# Fitting a helical minibinder to a bacterial isomerase

A phenylalanine sits between two acidic residues on a loop of bacterial 2-hydroxychromene-2-carboxylate isomerase. Together with a proline-rich stretch and a helix lined with positive charges, this loop forms the target site for an 82-residue minibinder.

Target sequence: MTVNIEVYYSFQSPYSYLALESIYDIQSRFDVDLLWQPFSAKAAGQPLPPTPVIPEKLSYLIEDTTRYAAEMGIPLVYPEGWPENEFDPGRATRGALVAGDMGVLMEYNYKVFHKWWGSGENPNDEAFTSQLCEELDIDLGEFLSKVSSSDTRERVKGVYKRGKKMGVFDTPTFLIDKERIVGMDKIHYLAARLEKMGLKR

Starting binder sequence: MLTPAERRRREAIELVEEYAYRIASNLKNKSPSFDLDSFIEDVVEQLNERLEYNVDDPEELAMLKDAVREGAERAARRVRRQ

Structure prediction before any mutation:
């Protein structure tokens, strides 16, 4: 019997990007199953445009993620015009569900995050999706058809409704049973919890 | 004497207009090649997708998408008058 951990993550979240390897480390060290839930706390909680970002919070976010990236040796490139020209996370989110159906979810997540935040590529560019599908060895036409389907849109809505019901307000968030552990900086607490549960490999 | 629904529609239009106007004005000032019409369509598409994830009632969803379009177009008219 394995313990399930829901991982709520957003491709728009630099903290989700920077957390990715630490999340893989949890999976390798503990007897757990990760249920990856692509989720935008902004989109799920604010159907209309949000209030403007407080400048001090924005500057701190950039400062904090930049020093974390440097310390981890992970490339970090903020897209031009961020956050005012935010990339549309809907296609990437739907793509994660389709990639999961195609058996390539982990590779999909890795490549999307690294193209977006590692190289500053624009996920709305036609080349982004076509190159991604080529690298994943999946059919571009089939992928695009499923991403645009009403079935996939309803599945995303289900993921968002569950995240809202469970009180997910930021990403990354780890959900064990009904307990929330929020933030990249809480992954060490998650590991300590799993060790106390006797789940260390 | 606005009904609750009419008030909600009015508020949505105003929120979208202010949001789109602020961003478009900033981008226009920073870039001589800024394409206002393309930006407005991008805003409408992104906000409609958010609505689809958050609004279950089809009648409310349709009303809010209409408000998004109207608010964005109001913003565009304001930017053009600058």
């Amino acid at each position: 019997m394995t313990v399930n951990i829901e991982v709520y993550y957003s491709f728009q979240s630099p903290y989700s990007y920077l957390a990715l390897e630490s999340i893989y480390d949890i999976q390798s060290r503990f007897d757990v199953d990760l249920l990856w839930q692509p989720f935008s706390a902004k989109a799920a909680g604010q159907p209309l445009p949000p209030t403007p970002v407080i400048p001090e919070k924005l500057s701190y976010l950039i400062e904090d993620t930049t020093r974390y990236a440097a310390e981890m040796g992970i490339p970090l490139v903020y897209p031009e015009g961020w956050p005012e020209n935010e990339f549309d996370p809907g296609r990437a989110t739907r793509g994660a569900l389709v990639a999961g159906d195609m058996g390539v979810l982990m590779e999909y997540n890795y490549k999307v995050f690294h193209k977006w935040w590692g190289s500053g590529e624009n996920p709305n560019d036609e080349a982004f999706t076509s190159q991604l599908c080529e690298e994943l060895d999946i059919d571009l036409g089939e992928f695009l058809s499923k991403v645009s389907s009403s079935d996939t849109r309803e599945r995303v809505k289900g993921v968002y409704k569950r995240g809202k019901k469970m009180g997910v307000f930021d990403t990354p968030t780890f959900l064990i049973d009904k307990e929330r552990i929020v933030g990249m900086d809480k992954i060490h607490y998650l590991a300590a919890r799993l060790e106390k549960m006797g789940l260390k490999r | 004497m606005l009904t609750p629904a009419e008030r909600r529609r009015r508020e949505a239009i105003e929120l979208v207009e202010e949001y789109a106007y602020r961003i478009a004005s900033n981008l226009k000032n920073k870039s001589p090649s800024f394409d206002l019409d393309s930006f407005i369509e991008d805003v409408v598409e992104q906000l409609n997708e958010r609505l689809e994830y958050n609004v279950d009632d089809p009648e409310e969803l349709a009303m809010l998408k209409d408000a998004v379009r109207e608010g964005a177009e109001r913003a565009a008219r304001r930017v053009r008058r600058q």

All structures and outcomes here are computed, and none has been checked by experiment.

At the start, the binder's first helix rests Y19 on target P49 and P50, and L27 on target N85. Its second helix supplies most of the other contacts. Each mutant carries one mutation and is compared with the running best, initially the starting design.

## The basic helix and the edges of the site

Y53R makes the modelled interface deteriorate. The tyrosine, on the binder's second helix, lies against target V156 and Y160, whereas the arginine mutant cannot be placed on the target with confidence. An aromatic ring probably suits this patch better than a positive charge among the target's lysines and arginines.

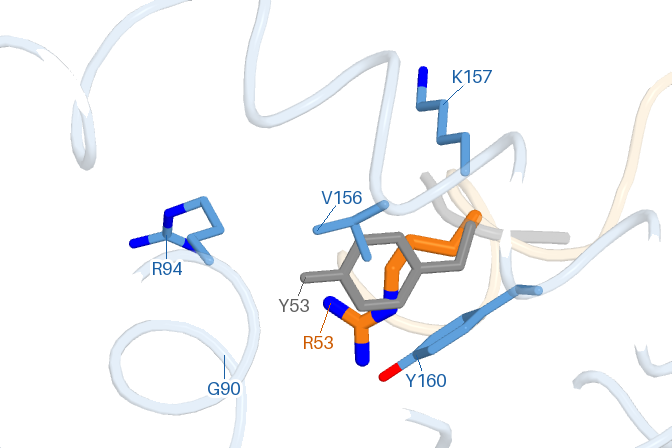
Binder Y53R, with the old side chain in gray, the new one in orange, and target residues including V156, K157 and Y160 in blue. These views use one predicted model apiece and draw its polar contacts as dashes; the text goes by what most predictions agree on, which may be fewer bonds.

With I23W, on the first helix, the modelled interface also deteriorates. The isoleucine only grazes target E84, and tryptophan yields no reliable pose. The large ring may be hard to accommodate, though so faint a contact offers little explanation.

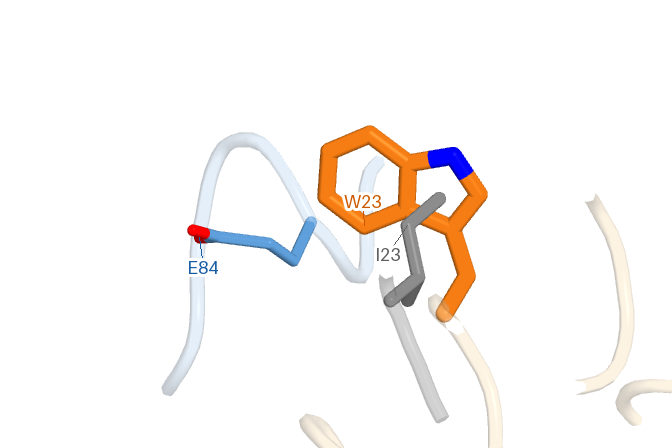
Binder I23W beside target E84.

E52Q leaves the modelled interface essentially unchanged. Glutamate and glutamine at this second-helix position both just brush target R153 and K157, so the negative charge seems to contribute little in this design. The running best keeps E52.

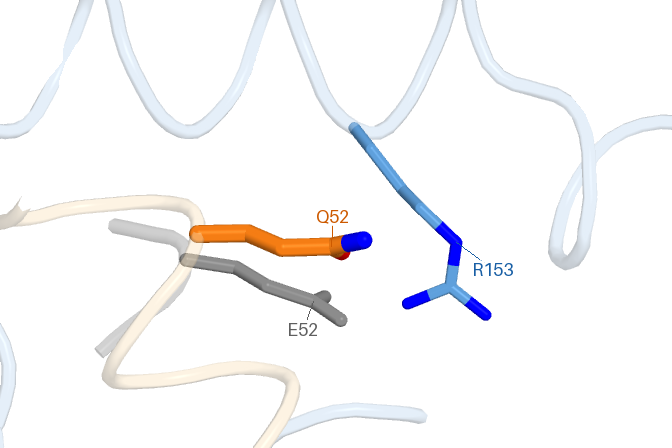
Binder E52Q beside target R153.

V16F causes the modelled interface to deteriorate. From the first helix, valine makes only glancing contact with target L48 and P49. Phenylalanine offers more nonpolar surface, but the complex becomes uncertain, perhaps because the ring needs more room than is available.

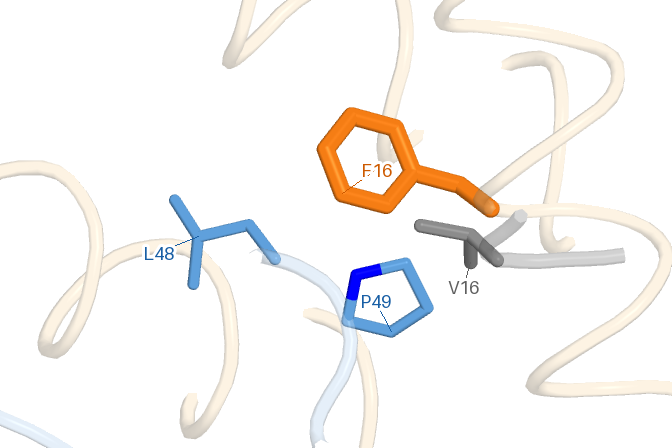
Binder V16F near target L48 and P49.

## Along the phenylalanine loop

After Q46Y, the modelled interface holds about steady. The binder's glutamine, on the second helix, leans on target D88, while tyrosine spreads across F87, D88 and P89. Touching more of the loop brings no clear predicted benefit, and the mutation is set aside.

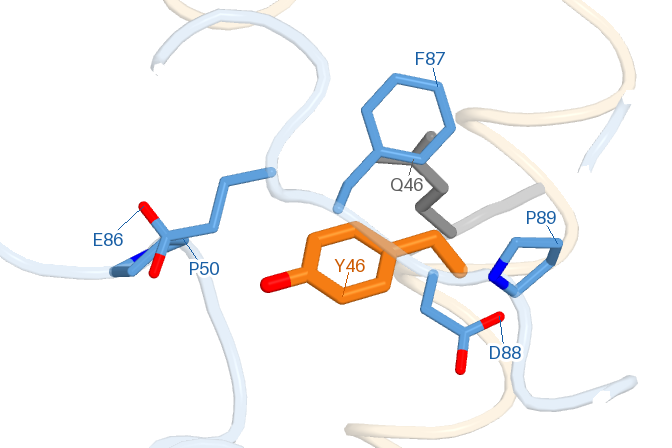
Binder Q46Y with target P50 and the stretch from E86 to P89.

I23H makes little difference to the modelled interface. Where isoleucine hardly reaches target E84, histidine rests against it and hydrogen bonds to its backbone. Binder N26 also gains contact with E84, and binder K30 forms a salt bridge to it. Exposed polar interactions compete with water, which may explain the flat result. The starting design remains the running best.

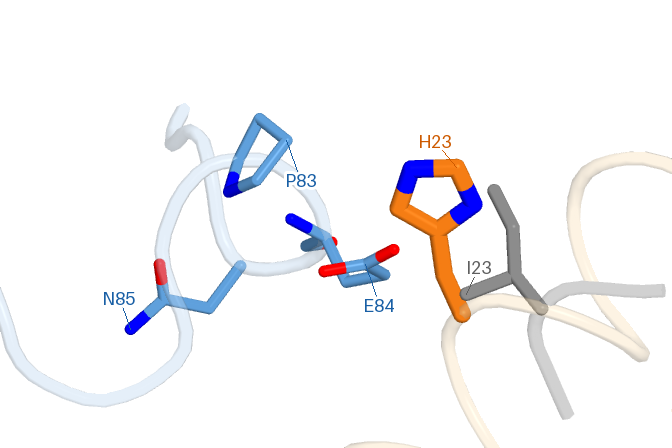
Binder I23H with target P83, E84 and N85.

With Q46S, the modelled interface improves greatly. Serine exchanges glutamine's contact with target D88 for contacts with F87 and P89. Farther along the helix, binder R50 now meets target P49, and binder N54 meets the target's own Q46. The short side chain plausibly lets the helix settle more snugly. Tyrosine also reaches F87 and P89 without a gain, which suggests that the seating of the helix matters more than those contacts alone. Q46S is carried forward.

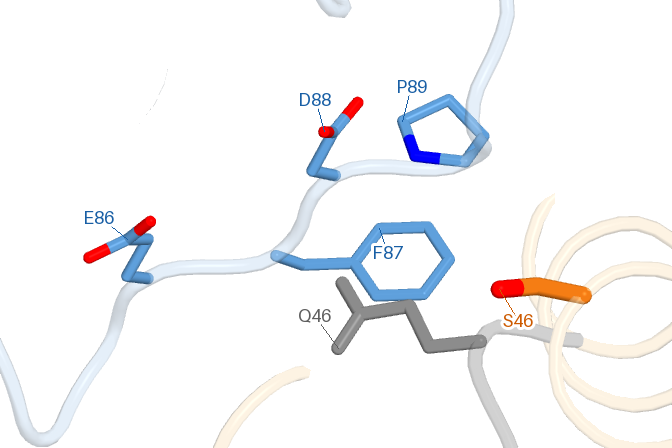
Binder Q46S with target E86, F87, D88 and P89.

## The charged face of the second helix

Adding E49D improves the modelled interface again. In the running best, binder E49 forms salt bridges with target R94 and R153, and the shorter aspartate keeps only the one to R153. Elsewhere, binder D56 gains a salt bridge to target K161, while binder E52 comes near the similarly charged target E154. The contacts are a mixed trade, but a shorter acid may allow better overall alignment with the basic helix. The running best now carries Q46S and E49D.

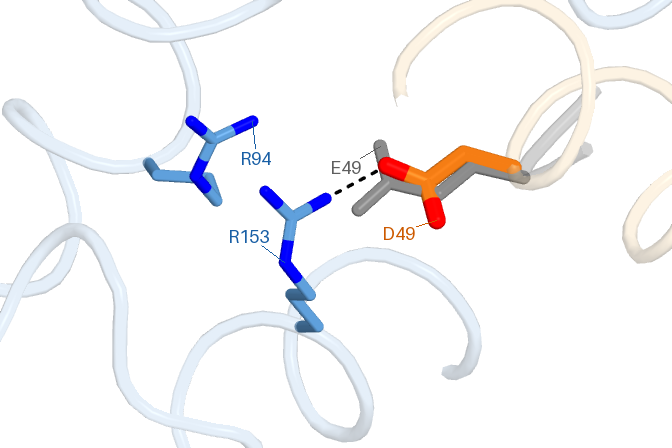
Binder E49D with target R94 and R153.

Under E52D, the modelled interface deteriorates sharply. Binder E52 by now forms a salt bridge with target K157, and aspartate touches that lysine without making the bridge. Binder D49 recovers a bridge to target R94, but binder R50 loses target L48 and P49, and binder N54 no longer packs against target Q46. Reach appears to matter here. That fits the neutral result for the equally long glutamine, although E52Q belongs to an earlier design with no such bridge to lose.

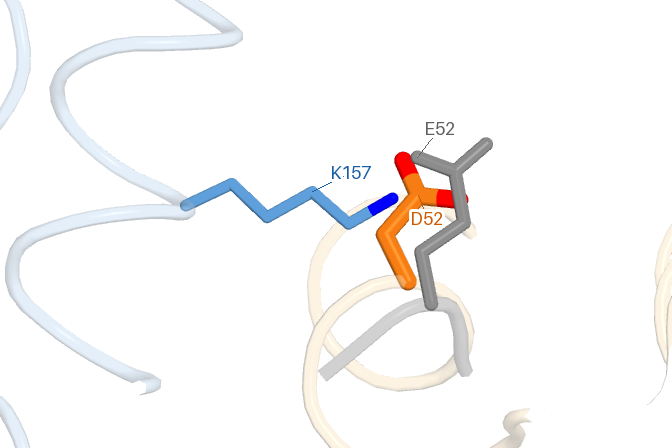
Binder E52D beside target K157.

## Hydrogen bonds to the target backbone

N54K makes the modelled interface deteriorate badly. At the end of the second helix, asparagine hydrogen bonds to target K164 and to the backbone of A43 and Q46. Lysine bonds to the backbone of A43 and G45 and still touches P47, but loses the Q46 and K164 bonds. Binder S46 gains a bond to the target's D88 backbone, while binder R50 trades its bond to target K42 for simple contact and leaves L48 and P49. A long cation seems a poor substitute for a compact amide that both donates and accepts hydrogen bonds.

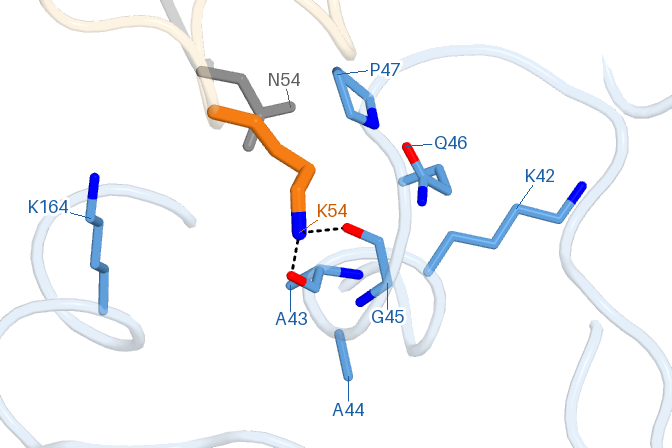
Binder N54K with target residues K42 through P47 and K164.

The modelled interface deteriorates with R22M. From the first helix, arginine hydrogen bonds to target N85 and the backbone of E84. Methionine merely skims both residues and has no side-chain hydrogen bond donor, which probably accounts for the decline.

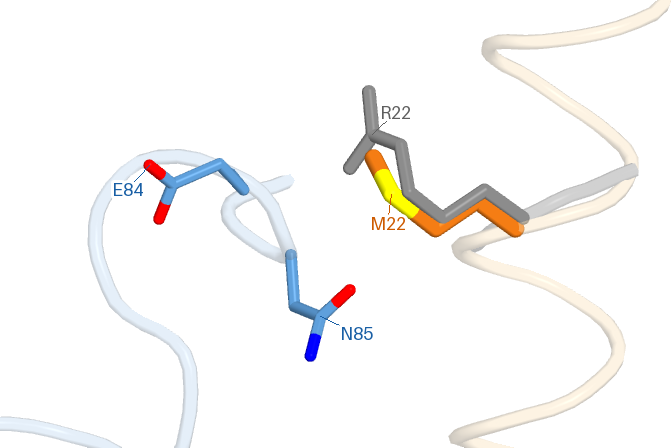
Binder R22M beside target E84 and N85.

R50Y brings a large deterioration in the modelled interface. This second-helix arginine bonds to the target backbone at K42 and Q46 while lying against A43, P47, L48 and P49. With tyrosine, no dependable arrangement of the complex emerges. A rigid ring presumably cannot reproduce the combination of a flexible stem and a tip that donates several hydrogen bonds.

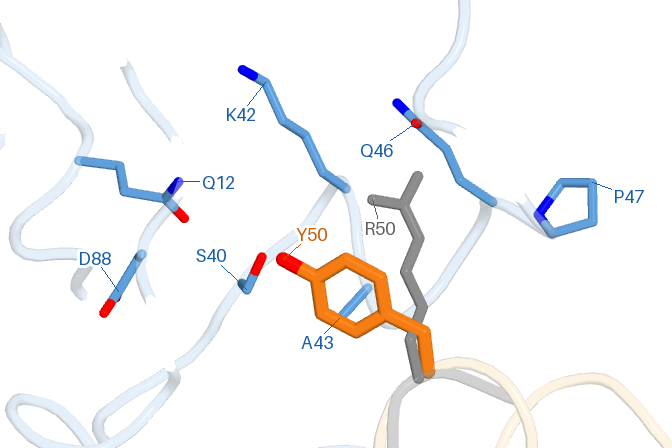
Binder R50Y among target residues including K42, A43, Q46, P47 and D88.

## Around the acidic stretch

K30R leaves the modelled interface much as it was. Lysine on the first helix already forms a salt bridge with target E80. Arginine preserves it, adding packing and a hydrogen bond to that residue's backbone. Either positive side chain appears sufficient, and K30 stays.

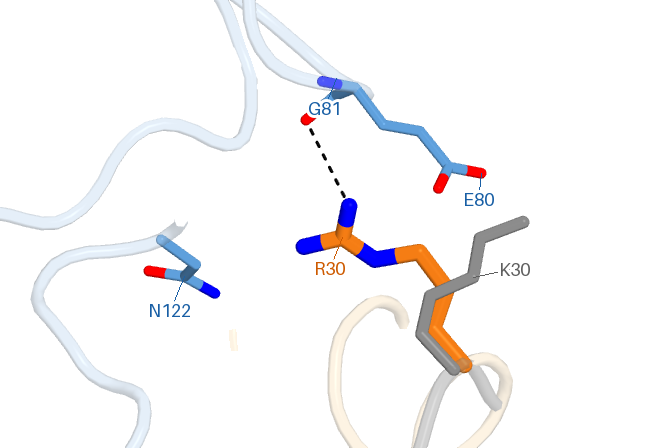
Binder K30R with target E80, G81 and N122.

V43A has no appreciable effect on the modelled interface. Both valine and alanine at this second-helix position touch target F87, suggesting that valine's extra carbons are dispensable. The running best retains valine.

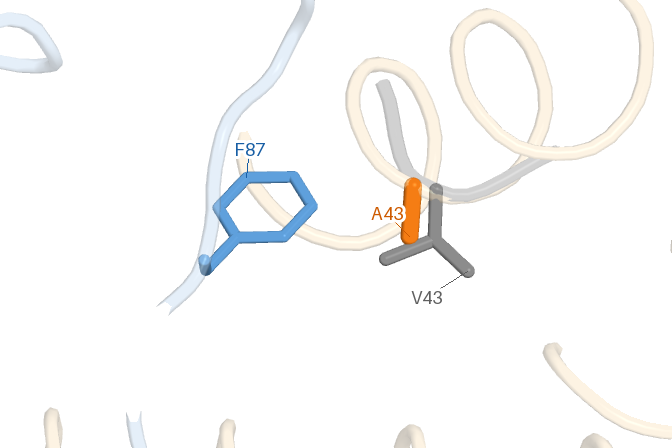
Binder V43A beside target F87.

With R22Q, the modelled interface deteriorates severely. Arginine's hydrogen bonds to target E84 and N85 give way to a complex with no trustworthy pose. Glutamine can donate hydrogen bonds, but it is shorter and uncharged. Taken with R22M, this suggests that the position needs reach and a polar, perhaps positive, tip together.

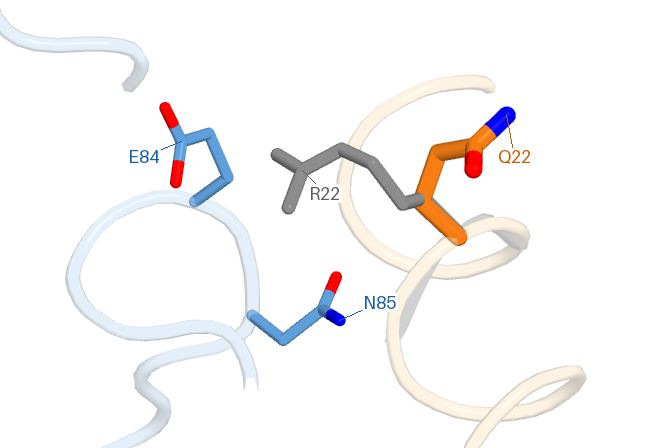
Binder R22Q, laid onto the earlier design's pose, beside target E84 and N85.

## Against the proline-rich loop

L51W causes the modelled interface to deteriorate markedly. Leucine on the second helix nestles against target P47 and L48, while the tryptophan mutant's placement is uncertain. Both side chains are hydrophobic, so size or shape is the likelier problem.

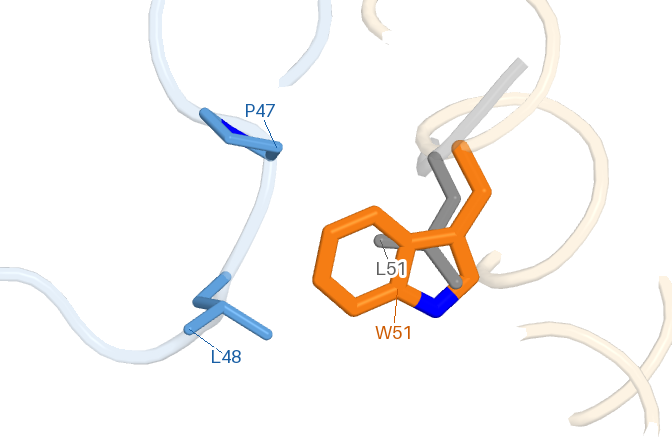
Binder L51W beside target P47 and L48.

After N54L, the modelled interface deteriorates steeply. Leucine keeps contact with target P47 but makes none of asparagine's hydrogen bonds to A43, Q46 and K164. Binder R50 also loses its bond to target K42 and its contacts with L48 and P49. Leucine is close to asparagine in shape, so this result and N54K both point to the amide's hydrogen bonding pattern as the important feature.

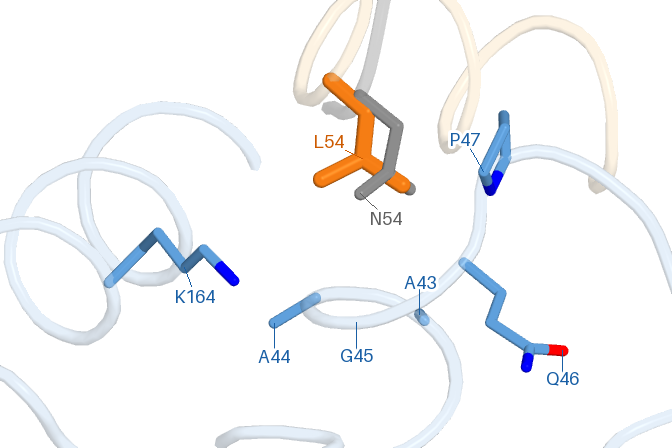
Binder N54L with target residues A43 through P47 and K164.

## The whole interface

The best design overall carries Q46S and E49D. Its modelled interface is greatly improved over the start and is predicted with confidence.

Final binder sequence: MLTPAERRRREAIELVEEYAYRIASNLKNKSPSFDLDSFIEDVVESLNDRLEYNVDDPEELAMLKDAVREGAERAARRVRRQ

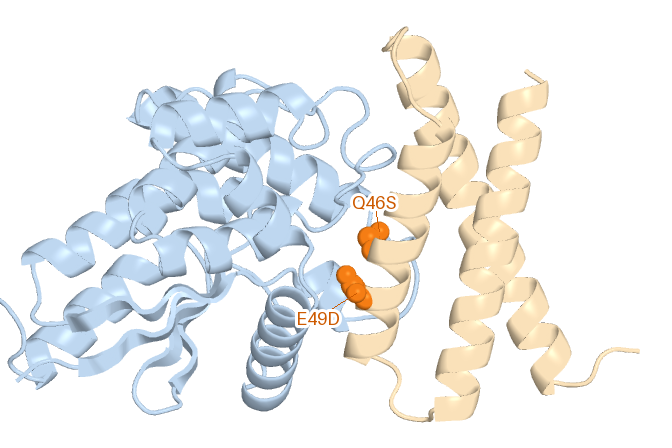
The final complex, with the target in pale blue, the binder in pale orange, and the side chains that differ from the start as orange spheres.

The predictions favor a binder that hydrogen bonds to the backbone of both target loops. Binder R50 and N54 do this in and beside the proline-rich loop, calling for a long, flexible donor and a compact amide respectively. At target E84 and N85, binder position 22 does best with arginine. Nonpolar support comes from binder L51 against target P47 and L48, and from the ring of binder Y53 against target A43, K157 and Y160.

Side-chain length is best judged one position at a time. The models prefer a small serine at binder position 46 beside target P89, a short acid at 49 facing target R153, and the longer glutamate at 52 reaching target K157. They are more permissive at binder position 30, which takes lysine or arginine, and at 43, which takes valine or alanine.

The predictions argue against bulky aromatic replacements at binder positions 16, 23, 50 and 51, positive side chains at 53 and 54, and nonpolar substitutes at 22 and 54. Extra contacts alone earn little here, and the favored designs keep R50 and N54 closely seated against the proline-rich loop.